# Substitutions at a minibinder's interface with LexA

The binder covered a helix and its nearby loops on LexA from Gammaproteobacteria, the repressor of the SOS response to DNA damage. This surface ran from a patch of prolines and threonines at the start of the helix, past a histidine and a leucine, to glutamates and a proline-bearing loop.

Target sequence: MAKKRTGVKKTEPAYTPKQGQYLAFIHHYQKLHGVAPAQADIQKYFKVTPPTVHGMLLKLEEKRYIRRQPGVARSIEILLPEKDIPDLK

Starting minibinder, 93 residues: SRRYRKFSKEEKIRIVERALREIKRILEEEYERWERNGKDERSRRILEEGLEHYEDIREMFERHKGEVDTDQLADAASLLAVLLEYLEREFGQ

This is the structural model for those sequences.
């Protein structure tokens, strides 16, 4: 864990490090490819299974970090400002 | 999860309970098959992960099934549908 983030704004997003990495991947995938990732792209990158990706997307949607149209491929939209998205590790 | 939100609470509960029973049956059958058939690592990993998801979703269901807001029941149904599809594909059900 990096040292404390002295000087960070008080209203930082409350996402976990894992949630942040999903958000970072979705963001950078969209910048690189011009479209949102499919769930299979997320599975491949993080080396996880379909139920794991689906569960994470439900959590991100519940927290309003993303929205999507269920059953519609590549419909994920990030709702956070770019400055609040962490670096992809 | 939107697919399941149109159902009544009672319908959501029945859907979730049916899916939990079916997934439990598959995990038990495939665990027994795995034990008989040389204990291959691929099947072990799938069974271990499947059981973890099953237990997590069952606990989520039990925690929320008495609540007035049924969005968590719809989410549980959606998760179980994905888990069931995954297990059926991996084990040829």
């Amino acid at each position: 864990m990096a040292k404390k983030r002295t000087g960070v704004k008080k209203t930082e997003p409350a996402y976990t490090p894992k949630q942040g990495q999903y958000l970072a991947f979705i963001h950078h995938y969209q910048k690189l490819h011009g479209v949102a990732p499919a769930q299979a792209d997320i599975q491949k990158y993080f080396k996880v299974t379909p139920p794991t990706v689906h569960g994470m997307l439900l959590k991100l949607e519940e927290k309003r970090y993303i929205r999507r149209q269920p059953g519609v491929a590549r419909s994920i939209e990030i709702l956070l400002p770019e400055k609040d998205i962490p670096d992809l590790k | 999860s939107r697919r399941y939100r149109k159902f009544s609470k009672e319908e959501k509960i029945r859907i979730v309970e049916r899916a939990l029973r079916e997934i439990k049956r598959i995990l038990e059958e495939e665990y027994e098959r795995w034990e008989r058939n040389g204990k291959d690592e691929r099947s072990r990993r799938i069974l271990e992960e499947g059981l973890e998801h099953y237990e997590d979703i069952r606990e989520m269901f039990e925690r929320h099934k008495g609540e007035v807001d049924t969005d968590q029941l719809a989410d549980a149904a959606s998760l179980l549908a994905v888990l069931l599809e995954y297990l059926e594909r991996e084990f040829g059900q």

Nothing was measured: the structures were predicted, and every binding outcome was inferred from them.

In the starting model, binder helix 3 lay along the target helix, helix 2 reached target Thr49 and Thr52, and the N-terminal loop touched target Pro70. Each mutant was compared with its parent, the best design up to that point.

## Helix 3 at the proline pair

Val82Trp sharply decreased predicted affinity. In the parent, this helix 3 valine sat against target Pro50, Pro51 and His54, whereas the mutant could not be placed reliably on LexA. An indole was probably too large for the space between those rings.

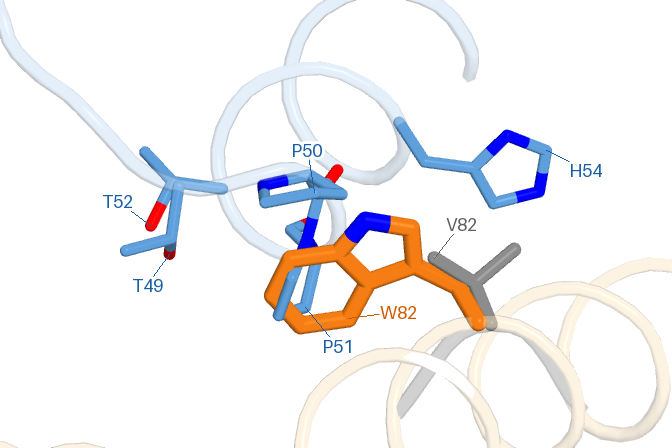
Val82Trp overlaid on the parent's pose, with the old side chain in gray, the new one in orange, and target Thr49, Pro50, Pro51, Thr52 and His54 in blue. In every panel, a dashed line is a polar contact in that particular model; some don't hold up in repeat predictions, and the text doesn't count them.

Leu83Phe came out far behind in the prediction. The binder's leucine had made a nonpolar contact with target Pro51, and no dependable complex emerged with phenylalanine. Since both are hydrophobic, the likely difficulty was the size and flatness of the ring.

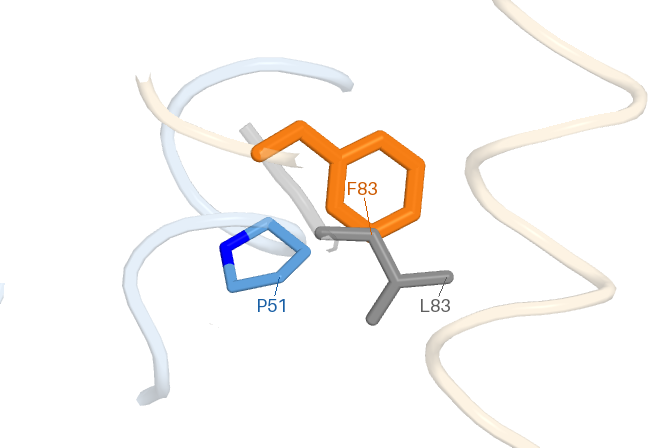
Leu83Phe beside target Pro51.

Leu83Ala was predicted to be strongly deleterious. The binder's placement became uncertain, plausibly because a lone methyl group could not reach target Pro51 as leucine had. Together with phenylalanine, this suggested a narrow size preference.

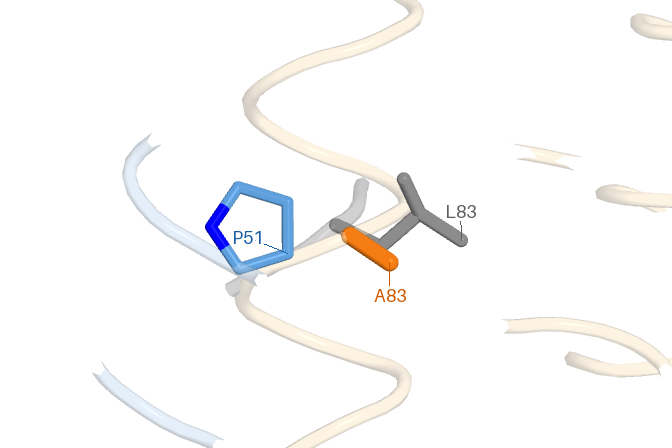
Leu83Ala and target Pro51.

## Polar side chains of helices 3 and 2

With Ser78Arg, predicted affinity was much lower. The serine on helix 3 had hydrogen-bonded to target His54, but the mutant had no well-defined binding mode. Arginine can also donate hydrogen bonds, though its length may have been unworkable at such close range.

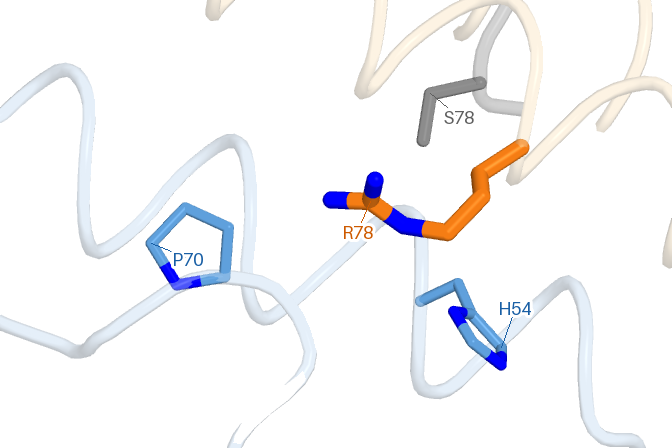
Ser78Arg with target His54 and Pro70.

Asp75Glu underperformed badly in silico. The aspartate, earlier on helix 3, had rested against target Leu58, and the glutamate version gave no trustworthy arrangement. The charge was unchanged, which pointed to the added length as the problem.

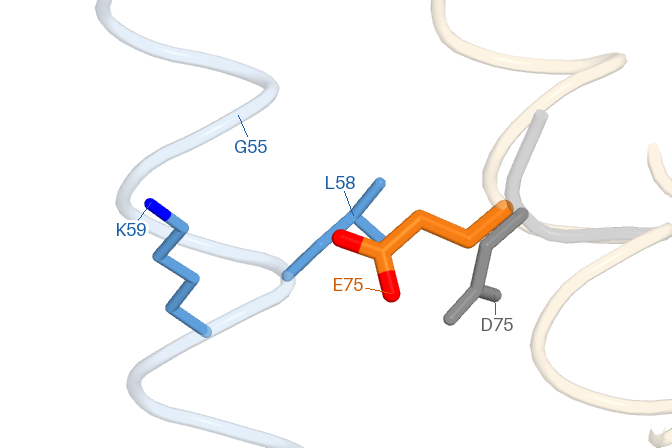
Asp75Glu on the parent's pose, near target Gly55, Leu58 and Lys59.

His53Thr lowered predicted affinity by a wide margin. From helix 2, the histidine had touched target Pro51 and Thr52 and hydrogen-bonded to the latter. The mutant's position was unresolved; threonine has a hydroxyl but presumably lacked the reach to do both jobs.

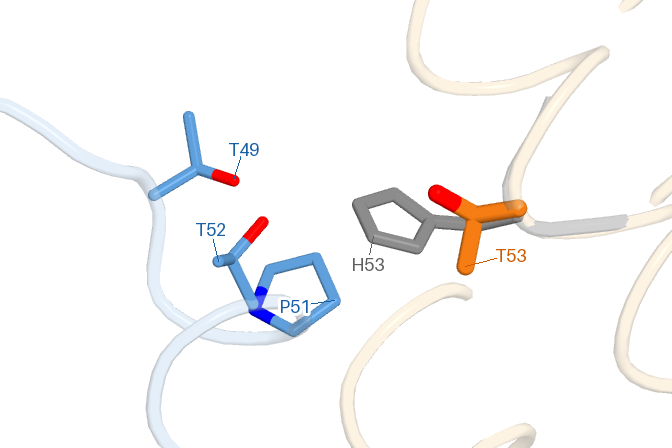
His53Thr superposed on the parent's pose, with target Thr49, Pro51 and Thr52.

## Along the face of helix 3

Tyr86Gln fell far behind the parent in the prediction. The tyrosine had covered target Thr49, Pro50 and Pro51, and with glutamine the chains found no convincing fit. Proline rings pair well with aromatic faces, which a flexible amide probably could not imitate.

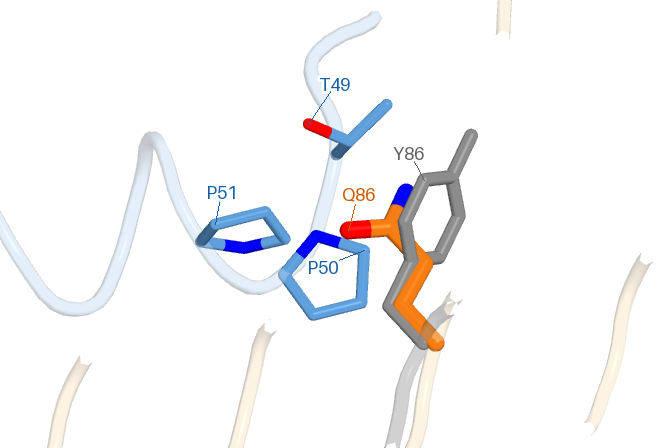
Tyr86Gln laid onto the parent's pose by target Thr49, Pro50 and Pro51.

Predicted affinity also dropped steeply for Tyr86Ser. No reliable complex was available to inspect, but so short a side chain would be expected to leave target Thr49, Pro50 and Pro51 without the cover tyrosine had given.

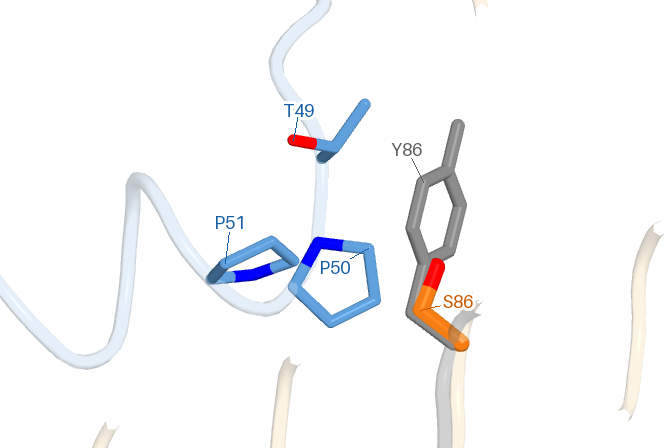
Tyr86Ser on the parent's pose, facing target Thr49, Pro50 and Pro51.

Leu79Thr was predicted to be highly deleterious. The leucine had spanned target His54 and Leu58, while the mutant's docking was uncertain. A shorter, partly polar residue likely gave up hydrophobic contact, and threonine is also less favorable in a helix.

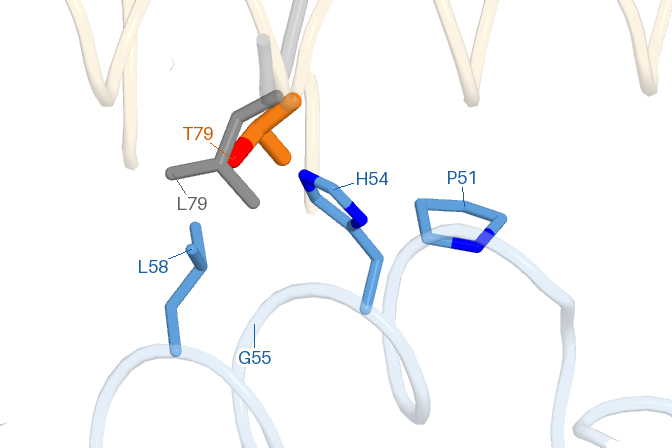
Leu79Thr among target Pro51, His54, Gly55 and Leu58.

Ser78Asn greatly underperformed the parent in silico. Where serine had hydrogen-bonded to target His54, asparagine left the whole complex in doubt. As with arginine, a larger polar group seemed a poor substitute for the compact hydroxyl.

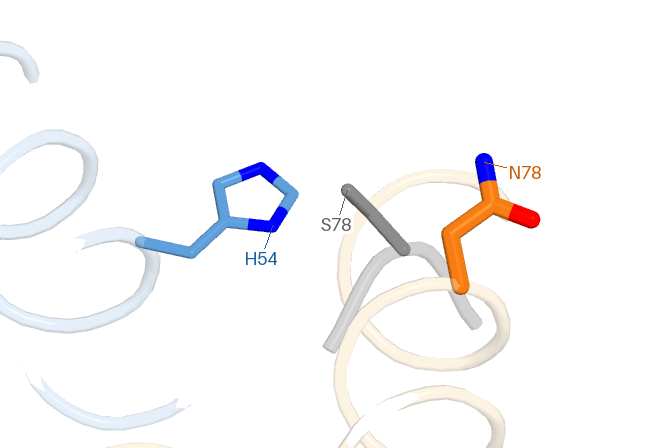
Ser78Asn next to target His54.

Tyr86Trp produced a large increase in predicted affinity. Tryptophan lay against the same target residues as tyrosine: Thr49, Pro50 and Pro51. The gain may therefore have come from a broader aromatic face covering them more fully, consistent with the losses for glutamine and serine. This mutant became the parent.

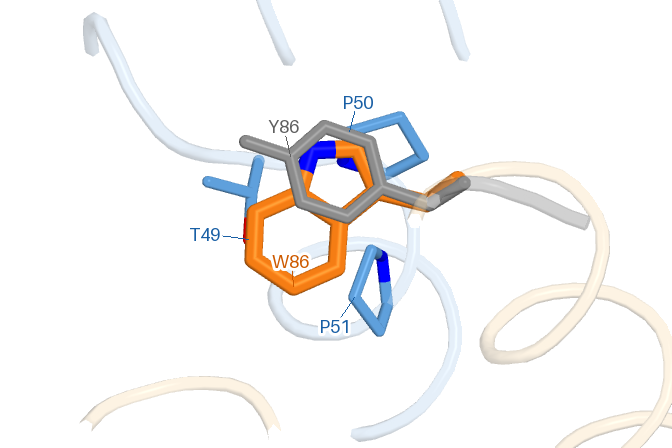
Tyr86Trp against target Thr49, Pro50 and Pro51.

## Around the target helix

Asp75Met had much lower predicted affinity than the Trp86 parent. Methionine touched target Glu62 instead of Leu58, and binder Leu79 lost the contacts it made in that parent with target Pro51 and His54. Like glutamate, methionine may have been too long here, disturbing the neighboring packing.

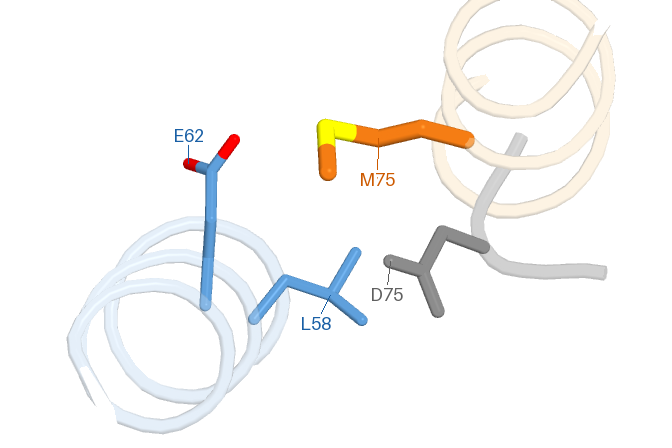
Asp75Met with target Leu58 and Glu62.

His53Ala came out far behind in the prediction. It removed the imidazole that had met target Pro51 and hydrogen-bonded to target Thr52, and the model no longer settled on a clear orientation. Alanine and threonine together implied that a small residue could not replace this ring.

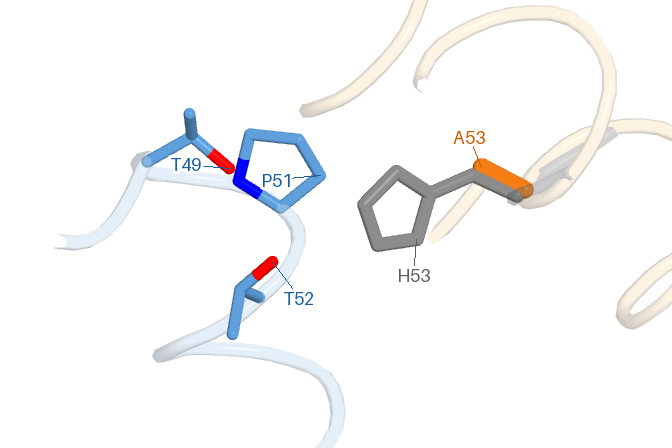
His53Ala overlaid on the parent's pose, near target Thr49, Pro51 and Thr52.

Val82Thr was predicted to be roughly neutral. Threonine kept valine's contacts with target Pro50, Pro51 and His54 and added a hydrogen bond to His54, while binder Leu79 lost touch with target Pro51. Those changes may have offset each other. Given the tryptophan result at this position, a compact branched shape appeared to matter more than polarity. The parent kept Val82.

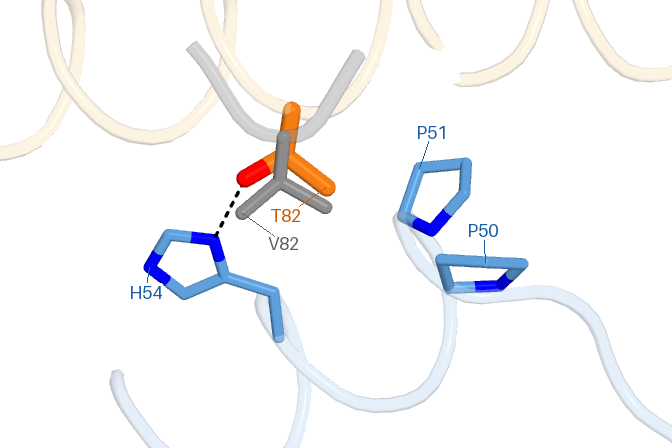
Val82Thr amid target Pro50, Pro51 and His54.

## The N-terminal loop and the Pro51 contact

Arg3Asp increased predicted affinity. The arginine, in the binder's N-terminal loop, had made no lasting contact with LexA, whereas aspartate rested on target Pro70. Binder Ser1 gained a backbone-to-backbone hydrogen bond with target Gly71, and binder Gln72 gained a hydrogen bond to target Glu62, although binder Leu79 lost its contact with target Pro51. The shorter side chain perhaps let the two loops settle together; the contacts did not establish a role for the reversed charge. Asp3 was carried forward alongside Trp86.

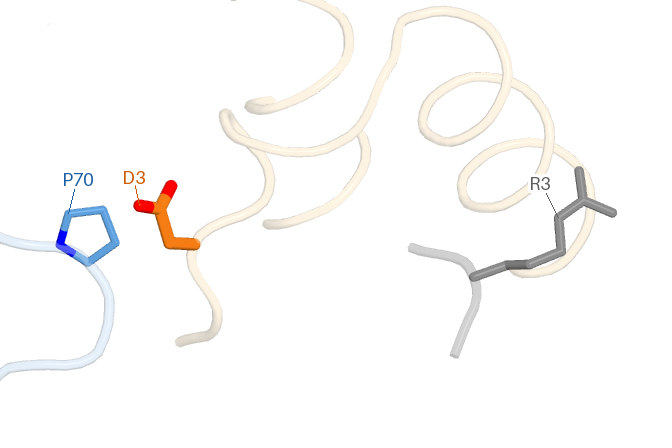
Arg3Asp beside target Pro70, with the earlier binder laid onto the mutant's pose.

Leu83Trp caused a large decrease in predicted affinity. Tryptophan touched target Pro50 as well as leucine's partner Pro51, but the binder shifted. Its Asp75 acquired a hydrogen bond to target His54, a salt bridge with target Arg68 and contact with target Pro70. Meanwhile, binder Ser1 and Glu49 lost their hydrogen bonds to target Gly71 and Thr49, respectively, and binder Asp3 left Pro70. The bulky ring apparently forced a poorer overall fit despite the new contacts, and Leu83 was retained.

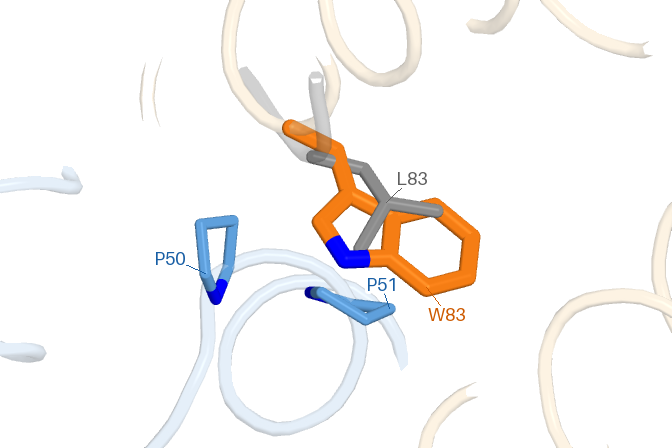
Leu83Trp with target Pro50 and Pro51, the earlier binder overlaid on the mutant's pose.

## The whole interface

The best design was Arg3Asp/Tyr86Trp, with far higher predicted affinity than the start and a confidently modelled interface.

Final sequence: SRDYRKFSKEEKIRIVERALREIKRILEEEYERWERNGKDERSRRILEEGLEHYEDIREMFERHKGEVDTDQLADAASLLAVLLEWLEREFGQ

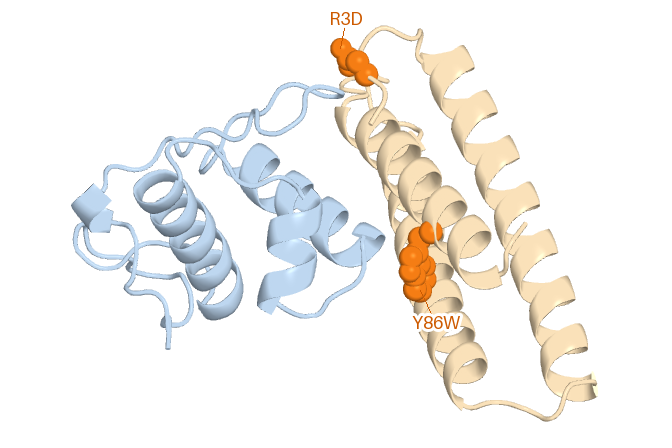
The final complex, with LexA in pale blue, the binder in pale orange and the Arg3Asp/Tyr86Trp side chains as orange spheres.

The predictions favored a binder that fitted closely around target Pro50, Pro51 and His54. On helix 3, this meant a broad aromatic at position 86, ideally tryptophan, a compact valine or threonine at 82, and leucines at 83 and 79, the latter reaching target Leu58. Short polar residues completed that face, with Ser78 hydrogen-bonding to target His54 and Asp75 against target Leu58. On helix 2, His53 supplied both ring packing and a hydrogen bond to target Thr52.

At the edge, aspartate was preferred to arginine at binder position 3, beside target Pro70. The final model also held hydrogen bonds from binder Ser1, Glu49 and Gln72 and a salt bridge from binder Arg5 to target Glu61, though those positions were never varied.

The predictions disfavored added bulk or length at binder positions 75, 78, 82 and 83, and smaller side chains at 53, 79, 83 and 86. Among the substitutions tried, a larger residue was predicted to help only at position 86, over the target's prolines.